Antibody variants against PTS ascorbate transporter subunit IIB

The target is PTS ascorbate transporter subunit IIB from an Actinomycetes bacterium, or possibly one domain of it: MRIYCVCGAGIGTSVILARNAQKVLSELGIAADVTAVAMANLGQLPAAQLILATKDVAEDLILTNSEIVVLKSALDLPELKNALTAALS

Our starting antibody Fv, numbered sequentially along each chain, is: VH: EVKLVESGGGLVKPGGSLKLSCAASGFSFSINHMSWIRQTPEKRLEWVATILAFSGKTYYPDSVKGRFTISKDNARNTLYLQMSSLRSGDTALYYCTRDFDYDTEERVWGQGTTVTVSS VL: DVLMTQTPLSLPVSLGDQASISCRSSQSLLTKIGVNILEWYLQKPGQSPKLLIYKASNRLSGVPDRFSGSGSGTDFTLKISRVEAEDLGVYYCFQDLDNRPTFGSGTKLEIK

Computed backbone of the complex, before any changes:
């Protein structure tokens, strides 16, 4: 399973989100390749099953083969855990 | 080998109901978006329903919304299309599709099952 | 919904000819990430449709390089540089920009 993390605050914030997502997925027992991606590079990459995106970029993501999980904050671990549990459980 | 096998088609009177099934094998069914696409006798391709893998959200064109229901049984690897209030314009060959292969990027189609709506 | 207009509806050719099929959408298929969400399918007699081209110009693995897709926004073209017998059938363009996909009406490629 491939998952991309995309944030409006730049690649550094996306890396933090990806690290937190991997931690949550490990706690849920879910194997996935989680990658931080700059929005400009998405069109050149293979499709992911899920995209974890902050709200500020989510409306610009039109990717017909991915489901987009919208987050208010890249740093809110409880929000992230609830969102991933709802999407993957 | 990815395999999709549709069944449940047949002859039905206008106003009738019919439930189509699609047995899936050879891929991880639960993580895949699935659709029903039909081909009319005039050879036009028309999308009729989609179900998303994770959220379970469903989408329909206005021509079938309220009459058709797509559903997905991950435990049985089976996709369904419940059709009601059928009319002659619903006569078609109904394909089940795996919408996207994340390795090859291909949409995979079954062989189709024929629905004929006639008096 | 996005209307997809294909021309021509019938395209008679001799084997070895170049073929060109046009598809026009009623709204732009170019996304903000620079990708055109436009596909080309071939349906051979007695078979289900098969994907040839995705994202307007990318050939699916195994599709011969005599097939090429081009265009952006609302105007797209599929070209076959040298038609072979196995290329005969009906070609459809397809969009799925907003989970409400639509197909073109089809172009029948046939021997004149």
């Amino acid at each position: 399973m491939r998952i991309y993390c995309v944030c409006g605050a730049g690649i550094g914030t996306s890396v933090i989100l990806a690290r937190n997502a991997q931690k949550v997925l490990s706690e849920l027992g879910i194997a996935a390749d989680v990658t931080a991606v700059a929005m400009a590079n998405l069109g050149q990459l293979p499709a992911a099953q899920l995209i974890l995106a902050t709200k500020d970029v989510a409306e610009d993501l039109i990717l017909t083969n991915s489901e987009i999980v919208v987050l208010k904050s890249a740093l809110d671990l409880p929000e992230l855990k609830n969102a991933l549990t709802a999407a993957l459980s | 080998e990815v395999k999709l096998v549709e069944s449940g088609g047949g002859l039905v009177k206008p106003g009738g109901s019919l439930k189509l099934s699609c047995a899936a094998s050879g891929f991880s069914f639960s993580i895949n978006h699935m659709s029903w696409i039909r081909q009319t006798p005039e050879k036009r391709l028309e999308w009729v329903a989609t179900i998303l893998a994770f959220s379970g959200k469903t989408y329909y064109p206005d021509s079938v919304k309220g009459r058709f229901t797509i559903s997905k049984d991950n435990a049985r690897n089976t996709l369904y299309l419940q059709m009601s209030s059928l009319r002659s314009g619903d006569t078609a060959l109904y394909y089940c599709t795996r919408d996207f292969d994340y390795d090859t990027e291909e949409r995979v189609w079954g062989q189709g099952t024929t629905v004929t709506v006639s008096s | 919904d996005v209307l997809m207009t294909q021309t021509p509806l019938s395209l008679p050719v001799s084997l070895g000819d170049q073929a060109s099929i046009s598809c026009r959408s009623s709204q732009s298929l170019l996304t903000k990430i620079g990708v055109n969400i436009l596909e080309w399918y071939l349906q051979k007699p007695g078979q289900s449709p098969k994907l040839l081209i995705y994202k307007a110009s990318n050939r699916l693995s195994g599709v011969p390089d005599r097939f090429s897709g081009s265009g952006s926004g609302t105007d797209f073209t599929l070209k076959i540089s040298r038609v072979e017998a196995e290329d005969l059938g009906v070609y459809y363009c397809f969009q799925d920009l907003d989970n409400r996909p639509t197909f073109g009406s089809g172009t029948k490629l046939e021997i004149k």

Every structure and binding effect here is computed, and none is measured.

Variant 1. We begin with heavy A to P at position 53 and F to K at 100, plus light I to P at 33 and L to F at 97. In the parent, our best design so far, A53 makes a backbone hydrogen bond to target E67, and F100 rests on target A47 and N65. I33 touches target M39, L42 and L63, and L97 touches target I62. When you put these mutations into the binder, predicted affinity falls. Proline has no backbone NH to donate, which may explain why P53 only grazes E67. K100 loses A47, P33 loses L63 and F97 holds no contact, so any of them could contribute.

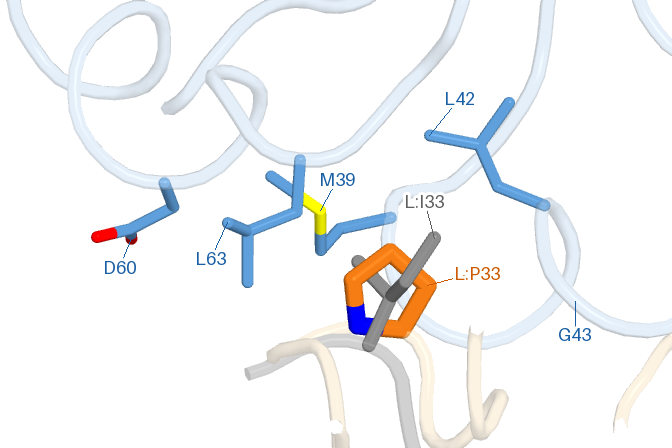
Light I to P at position 33 beside target M39, L42, G43, D60 and L63, with the old side chain gray, the new one orange and the target blue. Here and below, any dashes link polar atoms that lie close in one sampled model; the text goes by what most predictions agree on, which may be fewer bonds.

Variant 2. Next is heavy F to S at position 100, where the ring lies against target A47 and N65. Our model estimates that this diminishes binding. Serine keeps N65 but is probably too short to reach A47, and heavy A53 also loses its bond to target E67.

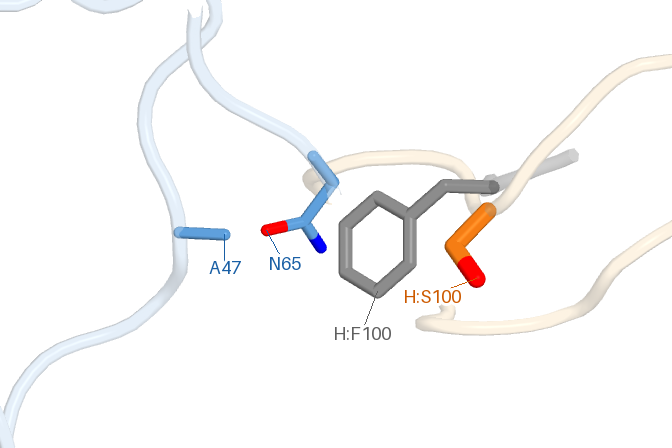
Heavy F to S at position 100, with target A47 and N65.

Variant 3. Now take heavy H to N at position 33 and F to Y at 54, with light K to H at 32 and I to S at 33. H33 touches target N65 and E67. F54 nestles among target M1, Q49, L50, E67, A87 and L88, and its backbone bonds to E67. K32 forms a salt bridge with target D60, and I33 covers target M39, L42 and L63. For this set, predicted binding worsens sharply. No reliable pose emerges, perhaps because a charge pair and two largely nonpolar patches are disturbed together.

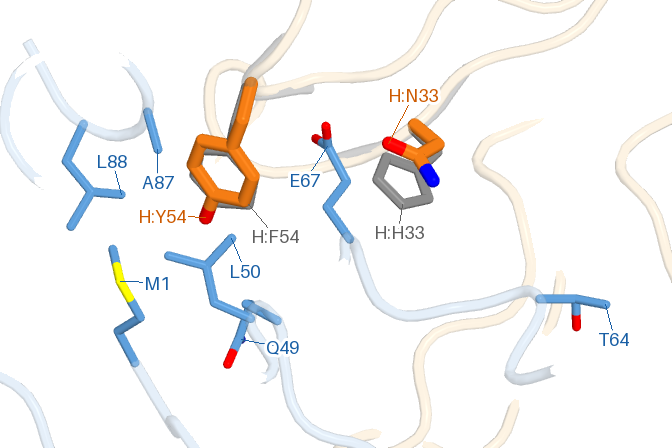
Heavy F to Y at position 54 and H to N at 33, laid onto the parent's pose, with target M1, Q49, L50, T64, E67, A87 and L88.

Variant 4. Here we have heavy Y to E at position 102 and light T to V at 31. Y102 lies along target A47, A48, Q49 and N65, hydrogen bonding to the N65 backbone, while T31 touches target I62. Under these mutations, the modelled interface becomes neither stronger nor weaker. The pose shifts: E102 meets target P46 and bonds to the A47 backbone, V31 moves to target L63, and heavy D103 pairs with target R2. These gains may offset losses at heavy H33, A53 and F100. We keep the parent.

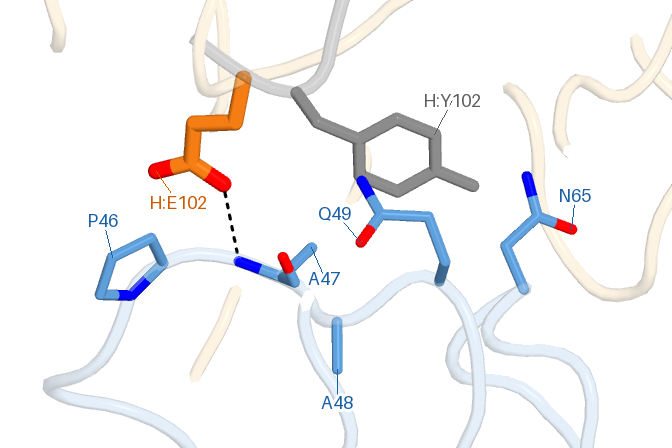
Heavy Y to E at position 102, with target P46, A47, A48, Q49 and N65.

Variant 5. This one pairs heavy F to P at position 54 with light N to D at 99. F54 fills the pocket around target L50 and L88, whereas N99 only brushes target T64. The pair probably impairs binding severely. The complex cannot be placed with confidence. Proline removes both the aromatic ring and the backbone NH, making it the likelier cause, though the two mutations are not separated.

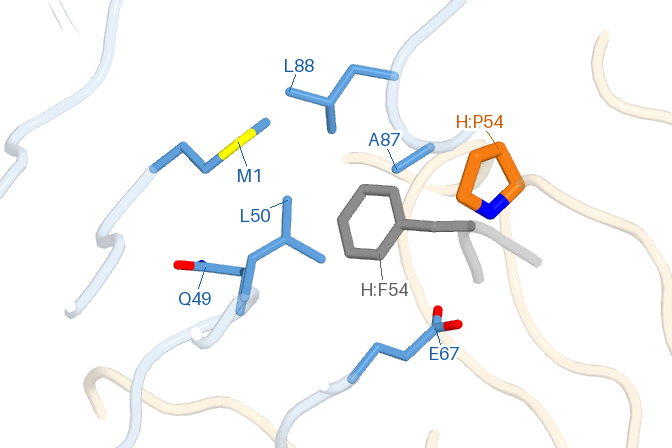
Heavy F to P at position 54, laid onto the parent's pose, with target M1, Q49, L50, E67, A87 and L88.

Variant 6. Consider heavy F to K at position 54 alone, replacing the ring that touches target M1, L50 and L88. When you put this lysine in, predicted affinity falls steeply. Again there is no dependable pose, and this time one mutation is enough. A flexible, charged side chain presumably suits this greasy pocket poorly.

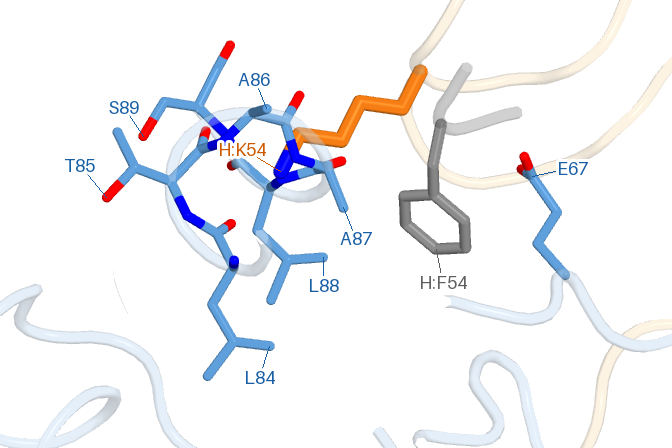
Heavy F to K at position 54, laid onto the parent's pose, with target E67 and L84 through S89.

Variant 7. We turn to heavy L to Y at position 52 and Y to P at 102. L52 leans on target E67, and Y102 spans target A47 to Q49 and N65. Our model estimates that these greatly diminish binding. It finds no convincing arrangement. Tyrosine might crowd E67, or proline might distort the third heavy loop.

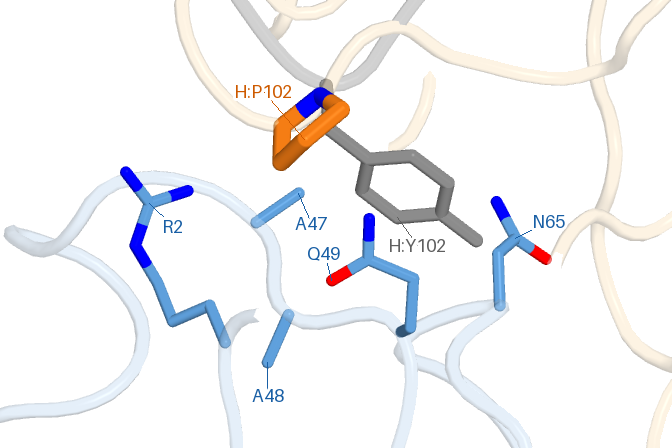
Heavy Y to P at position 102, with target R2, A47, A48, Q49 and N65.

Variant 8. The mutation is heavy A to L at position 53, whose backbone bonds to target E67. Its predicted consequence is much worse binding. No trustworthy pose remains. Leucine can make the same backbone bond, so I suspect its bulk keeps the loop from approaching the target strand.

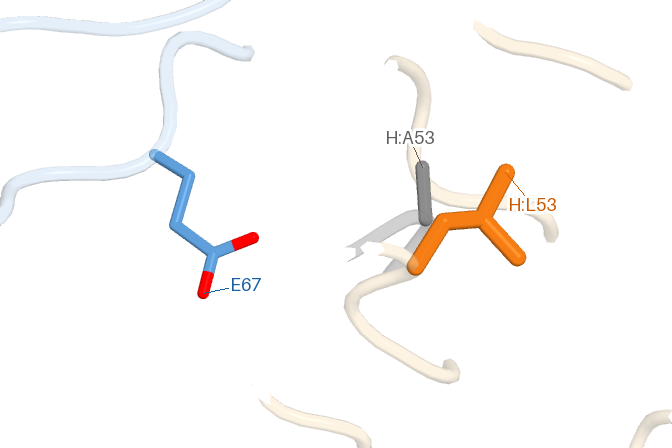
Heavy A to L at position 53, with target E67.

Variant 9. Now come heavy F to D at position 54, S to E at 55 and Y to V at 102, with light L to V at 97. F54 occupies its pocket, S55 bonds to target E67 through backbone and side chain, Y102 covers the target A47 loop, and L97 touches target I62. Under these mutations, the predicted interface becomes far weaker. The pose is unresolved. Two new acids beside E67 could repel it, and two aromatic rings are gone as well.

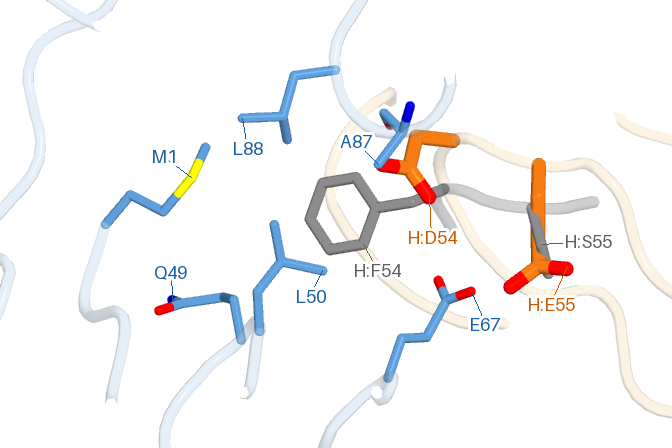
Heavy F to D at position 54 and S to E at 55, laid onto the parent's pose, with target M1, Q49, L50, E67, A87 and L88.

Variant 10. On the light chain, we change I to V at position 37 and D to N at 96. Both original residues rest against target T64. This pair is predicted to improve binding. V37 loses steady contact, while N96 stays on T64 and adds a backbone hydrogen bond. A neutral amide may sit there more comfortably than a charge, although neither mutation is tested alone. Both go into the new parent.

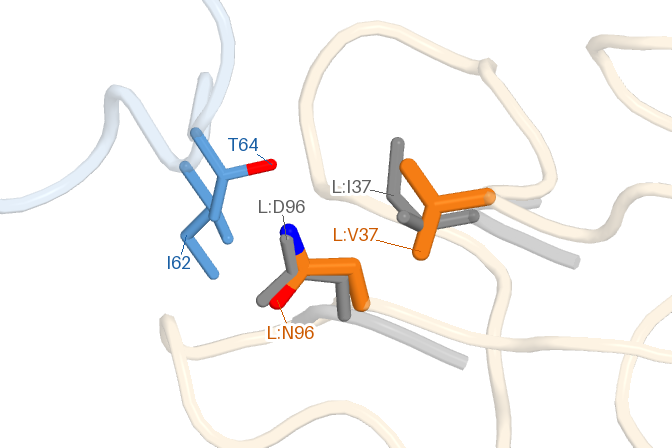
Light D to N at position 96 and I to V at 37, with target I62 and T64.

Variant 11. Next are heavy S to N at position 55 and Y to H at 102, with light I to N at 33 and N to G at 96. S55 bonds to target E67, and Y102 now adds a backbone bond to target R2 to its earlier contacts. I33 covers target M39, L42, G43 and L63, and N96 holds target T64. When you put these in, computed affinity drops sharply. With no credible pose, we cannot assign the loss, though asparagine seems a poor match for the nonpolar patch under I33.

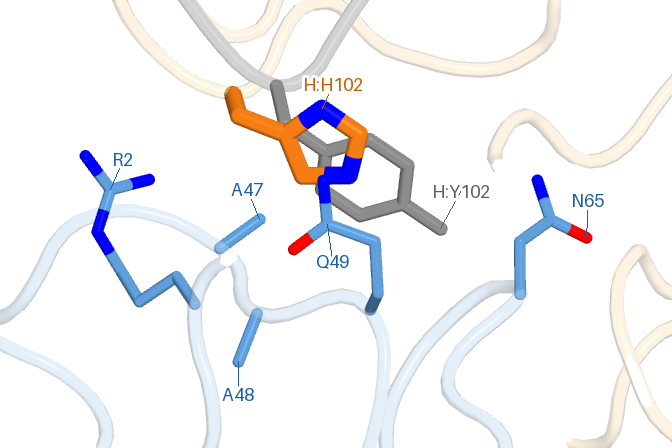
Heavy Y to H at position 102, with target R2, A47, A48, Q49 and N65.

Variant 12. Take heavy H to Y at position 33 and light K to Q at 55. H33 lies on target N65 and E67, and K55 skims target G43 and L45. Our model estimates that the pair diminishes binding. Yet Y33 keeps both contacts and adds bonds to the backbone of target S66 and E67. Q55 only grazes G43, and light N96 loses its bond to target T64. These contacts offer no clear explanation.

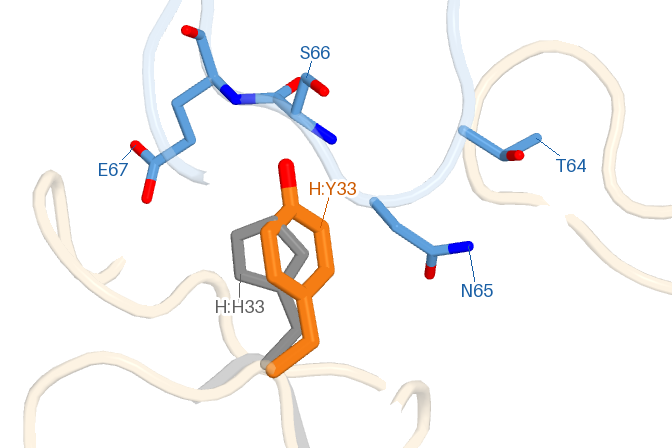
Heavy H to Y at position 33, with target T64, N65, S66 and E67.

Variant 13. We return to heavy position 100 with F to H, where phenylalanine touches target A47 and N65. For this mutation, predicted binding improves. Histidine keeps both contacts and adds a hydrogen bond to N65, although light I33 slips off target G43. A polar ring seems to supply the reach that serine lacks while also pairing with the asparagine. H100 joins the parent.

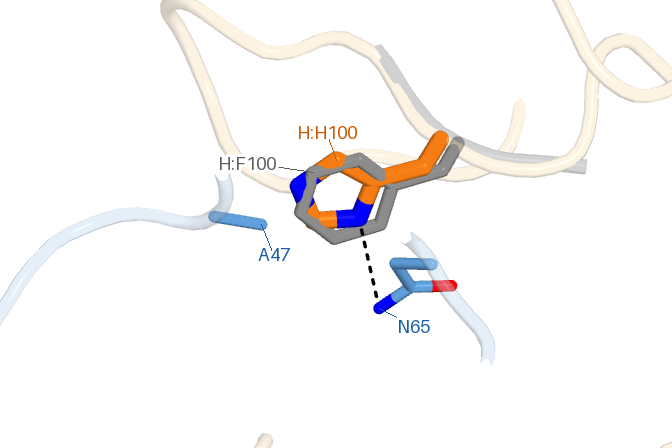
Heavy F to H at position 100, with target A47 and N65.

Variant 14. Here are heavy K to V at position 57 and light P to A at 101, where neither residue steadily touches the target. Under these mutations, the predicted interface keeps about the same strength. The replacements make no lasting contact either. Light N96 loses its bond to target T64, which suggests that bond is dispensable. The parent stays.

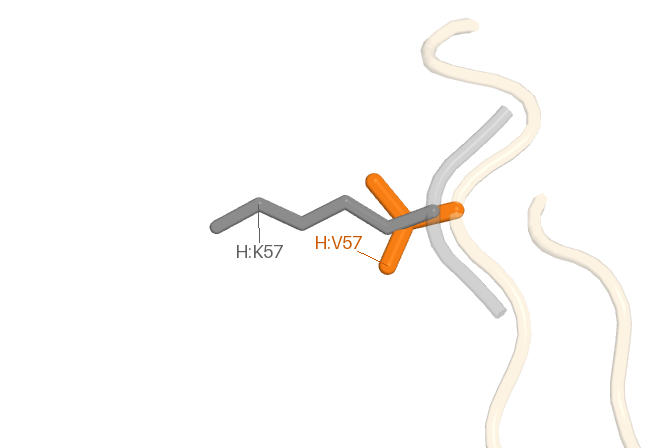
Heavy K to V at position 57, with no target residue close enough to be drawn.

Variant 15. Now we try heavy A to R at position 53, where the alanine backbone bonds to target E67. Arginine probably impairs binding severely. It touches target Q49 and bonds to the backbone of Q49 and N65, and heavy D103 pairs with target R2. But the bond from position 53 to E67 disappears, and heavy H33 loses both N65 and E67. As with leucine, the likely problem is size.

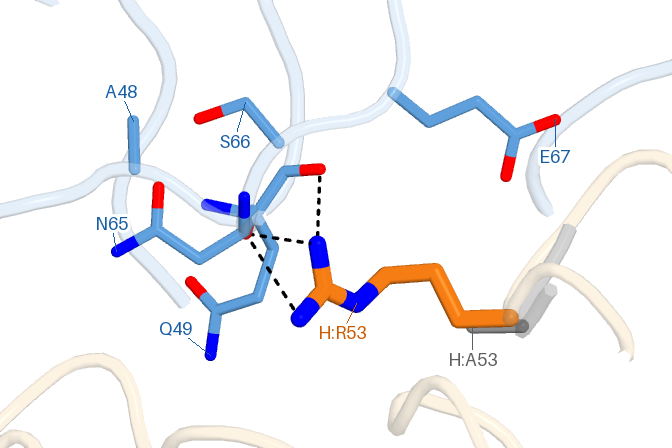
Heavy A to R at position 53, with target A48, Q49, N65, S66 and E67.

Variant 16. This is heavy E to D at position 105, which only brushes target P46 and A47. When you put it in, predicted affinity holds. The shorter acid has no steady contact, so this fringe position seems to contribute little. We keep the parent.

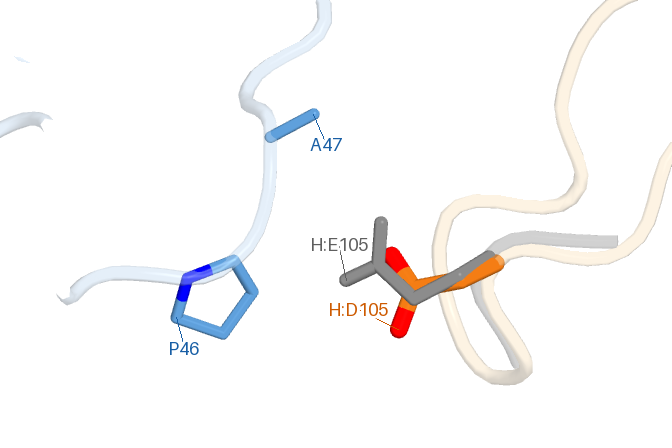
Heavy E to D at position 105, with target P46 and A47.

Variant 17. We combine heavy Y to L at position 102 with light T to V at 31, K to H at 32 and V to Q at 35. Y102 engages target R2, A47 to Q49 and N65. T31 touches target I62, K32 pairs with target D60, and V35 sits on target G43. Our model estimates that these greatly diminish binding. It settles on no pose. V31 appears in the neutral variant 4, so suspicion falls more on the lost tyrosine, the lost positive charge or the larger glutamine.

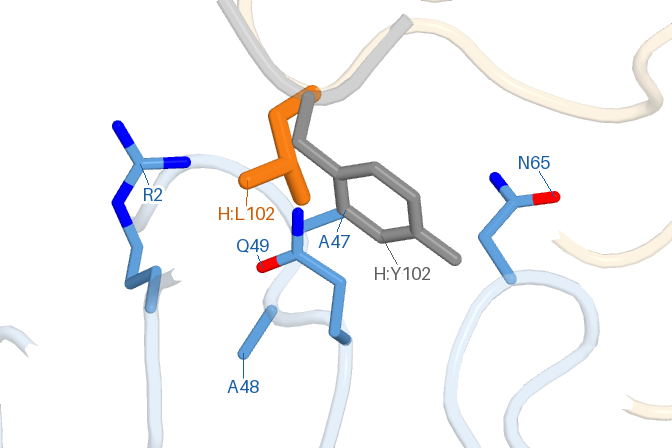
Heavy Y to L at position 102, with target R2, A47, A48, Q49 and N65.

Variant 18. Take heavy F to L at position 29 and K to V at 57, with light L to Y at 97 and P to A at 101. In this parent, L97 just skims target I62 and T64, and the other three have no steady contact. For this set, predicted binding improves. Y97 settles against I62, the other three remain out of contact, and light N96 loses its bond to target T64. V57 and A101 together are neutral in variant 14, which points toward Y97 or an indirect effect of L29. Ring size alone may not explain it, since F97 makes no steady contact in variant 1. All four mutations are kept.

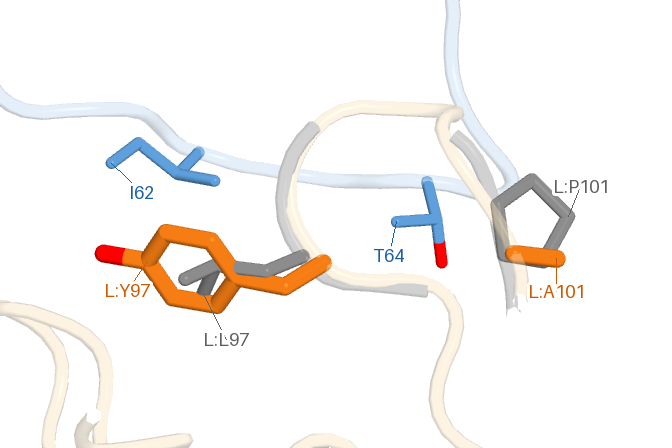
Light L to Y at position 97 and P to A at 101, with target I62 and T64.

That gives our best design, with a confidently modelled interface and predicted binding far better than at the start: VH: EVKLVESGGGLVKPGGSLKLSCAASGFSLSINHMSWIRQTPEKRLEWVATILAFSGVTYYPDSVKGRFTISKDNARNTLYLQMSSLRSGDTALYYCTRDHDYDTEERVWGQGTTVTVSS VL: DVLMTQTPLSLPVSLGDQASISCRSSQSLLTKIGVNVLEWYLQKPGQSPKLLIYKASNRLSGVPDRFSGSGSGTDFTLKISRVEAEDLGVYYCFQNYDNRATFGSGTKLEIK

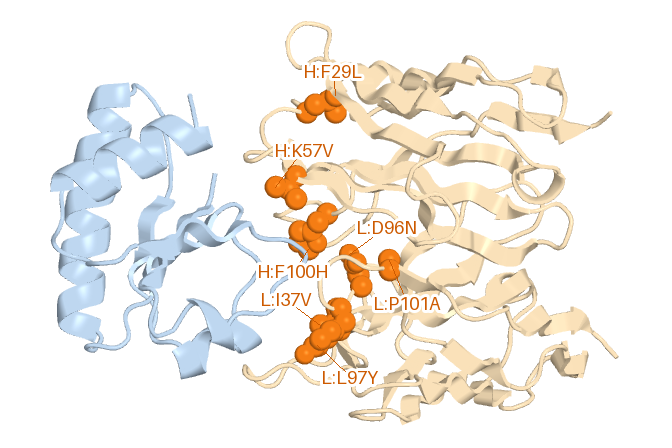
The whole final complex, with the target pale blue, the binder pale orange and the side chains that differ from the start as orange spheres.

So what does this target want? The predictions favor a close approach to target E67 by heavy H33 and positions 52 to 55, with a small alanine at 53 and a hydrogen-bonding serine at 55. They favor phenylalanine at heavy 54, in the pocket lined by target M1, L50 and L88. At target A47 and N65, they favor a polar ring, histidine, at heavy 100. Heavy Y102 lies alongside, and its only tolerated replacement is glutamate, in a shifted pose with a second mutation.

On the light chain, the favored design keeps nonpolar I33 on target M39, L42 and L63, and positive K32 against target D60, while K55 bonds to the backbone of target G43 and L45. It adds neutral N96 at target T64 and aromatic Y97 at target I62. None of these light residues is tested alone, so those preferences are less certain.

The clearest things to avoid, by these predictions, are bulk at heavy 53, a charge in place of the ring at heavy 54, and a very short side chain at heavy 100. New hydrogen bonds look most useful when the existing packing survives around them.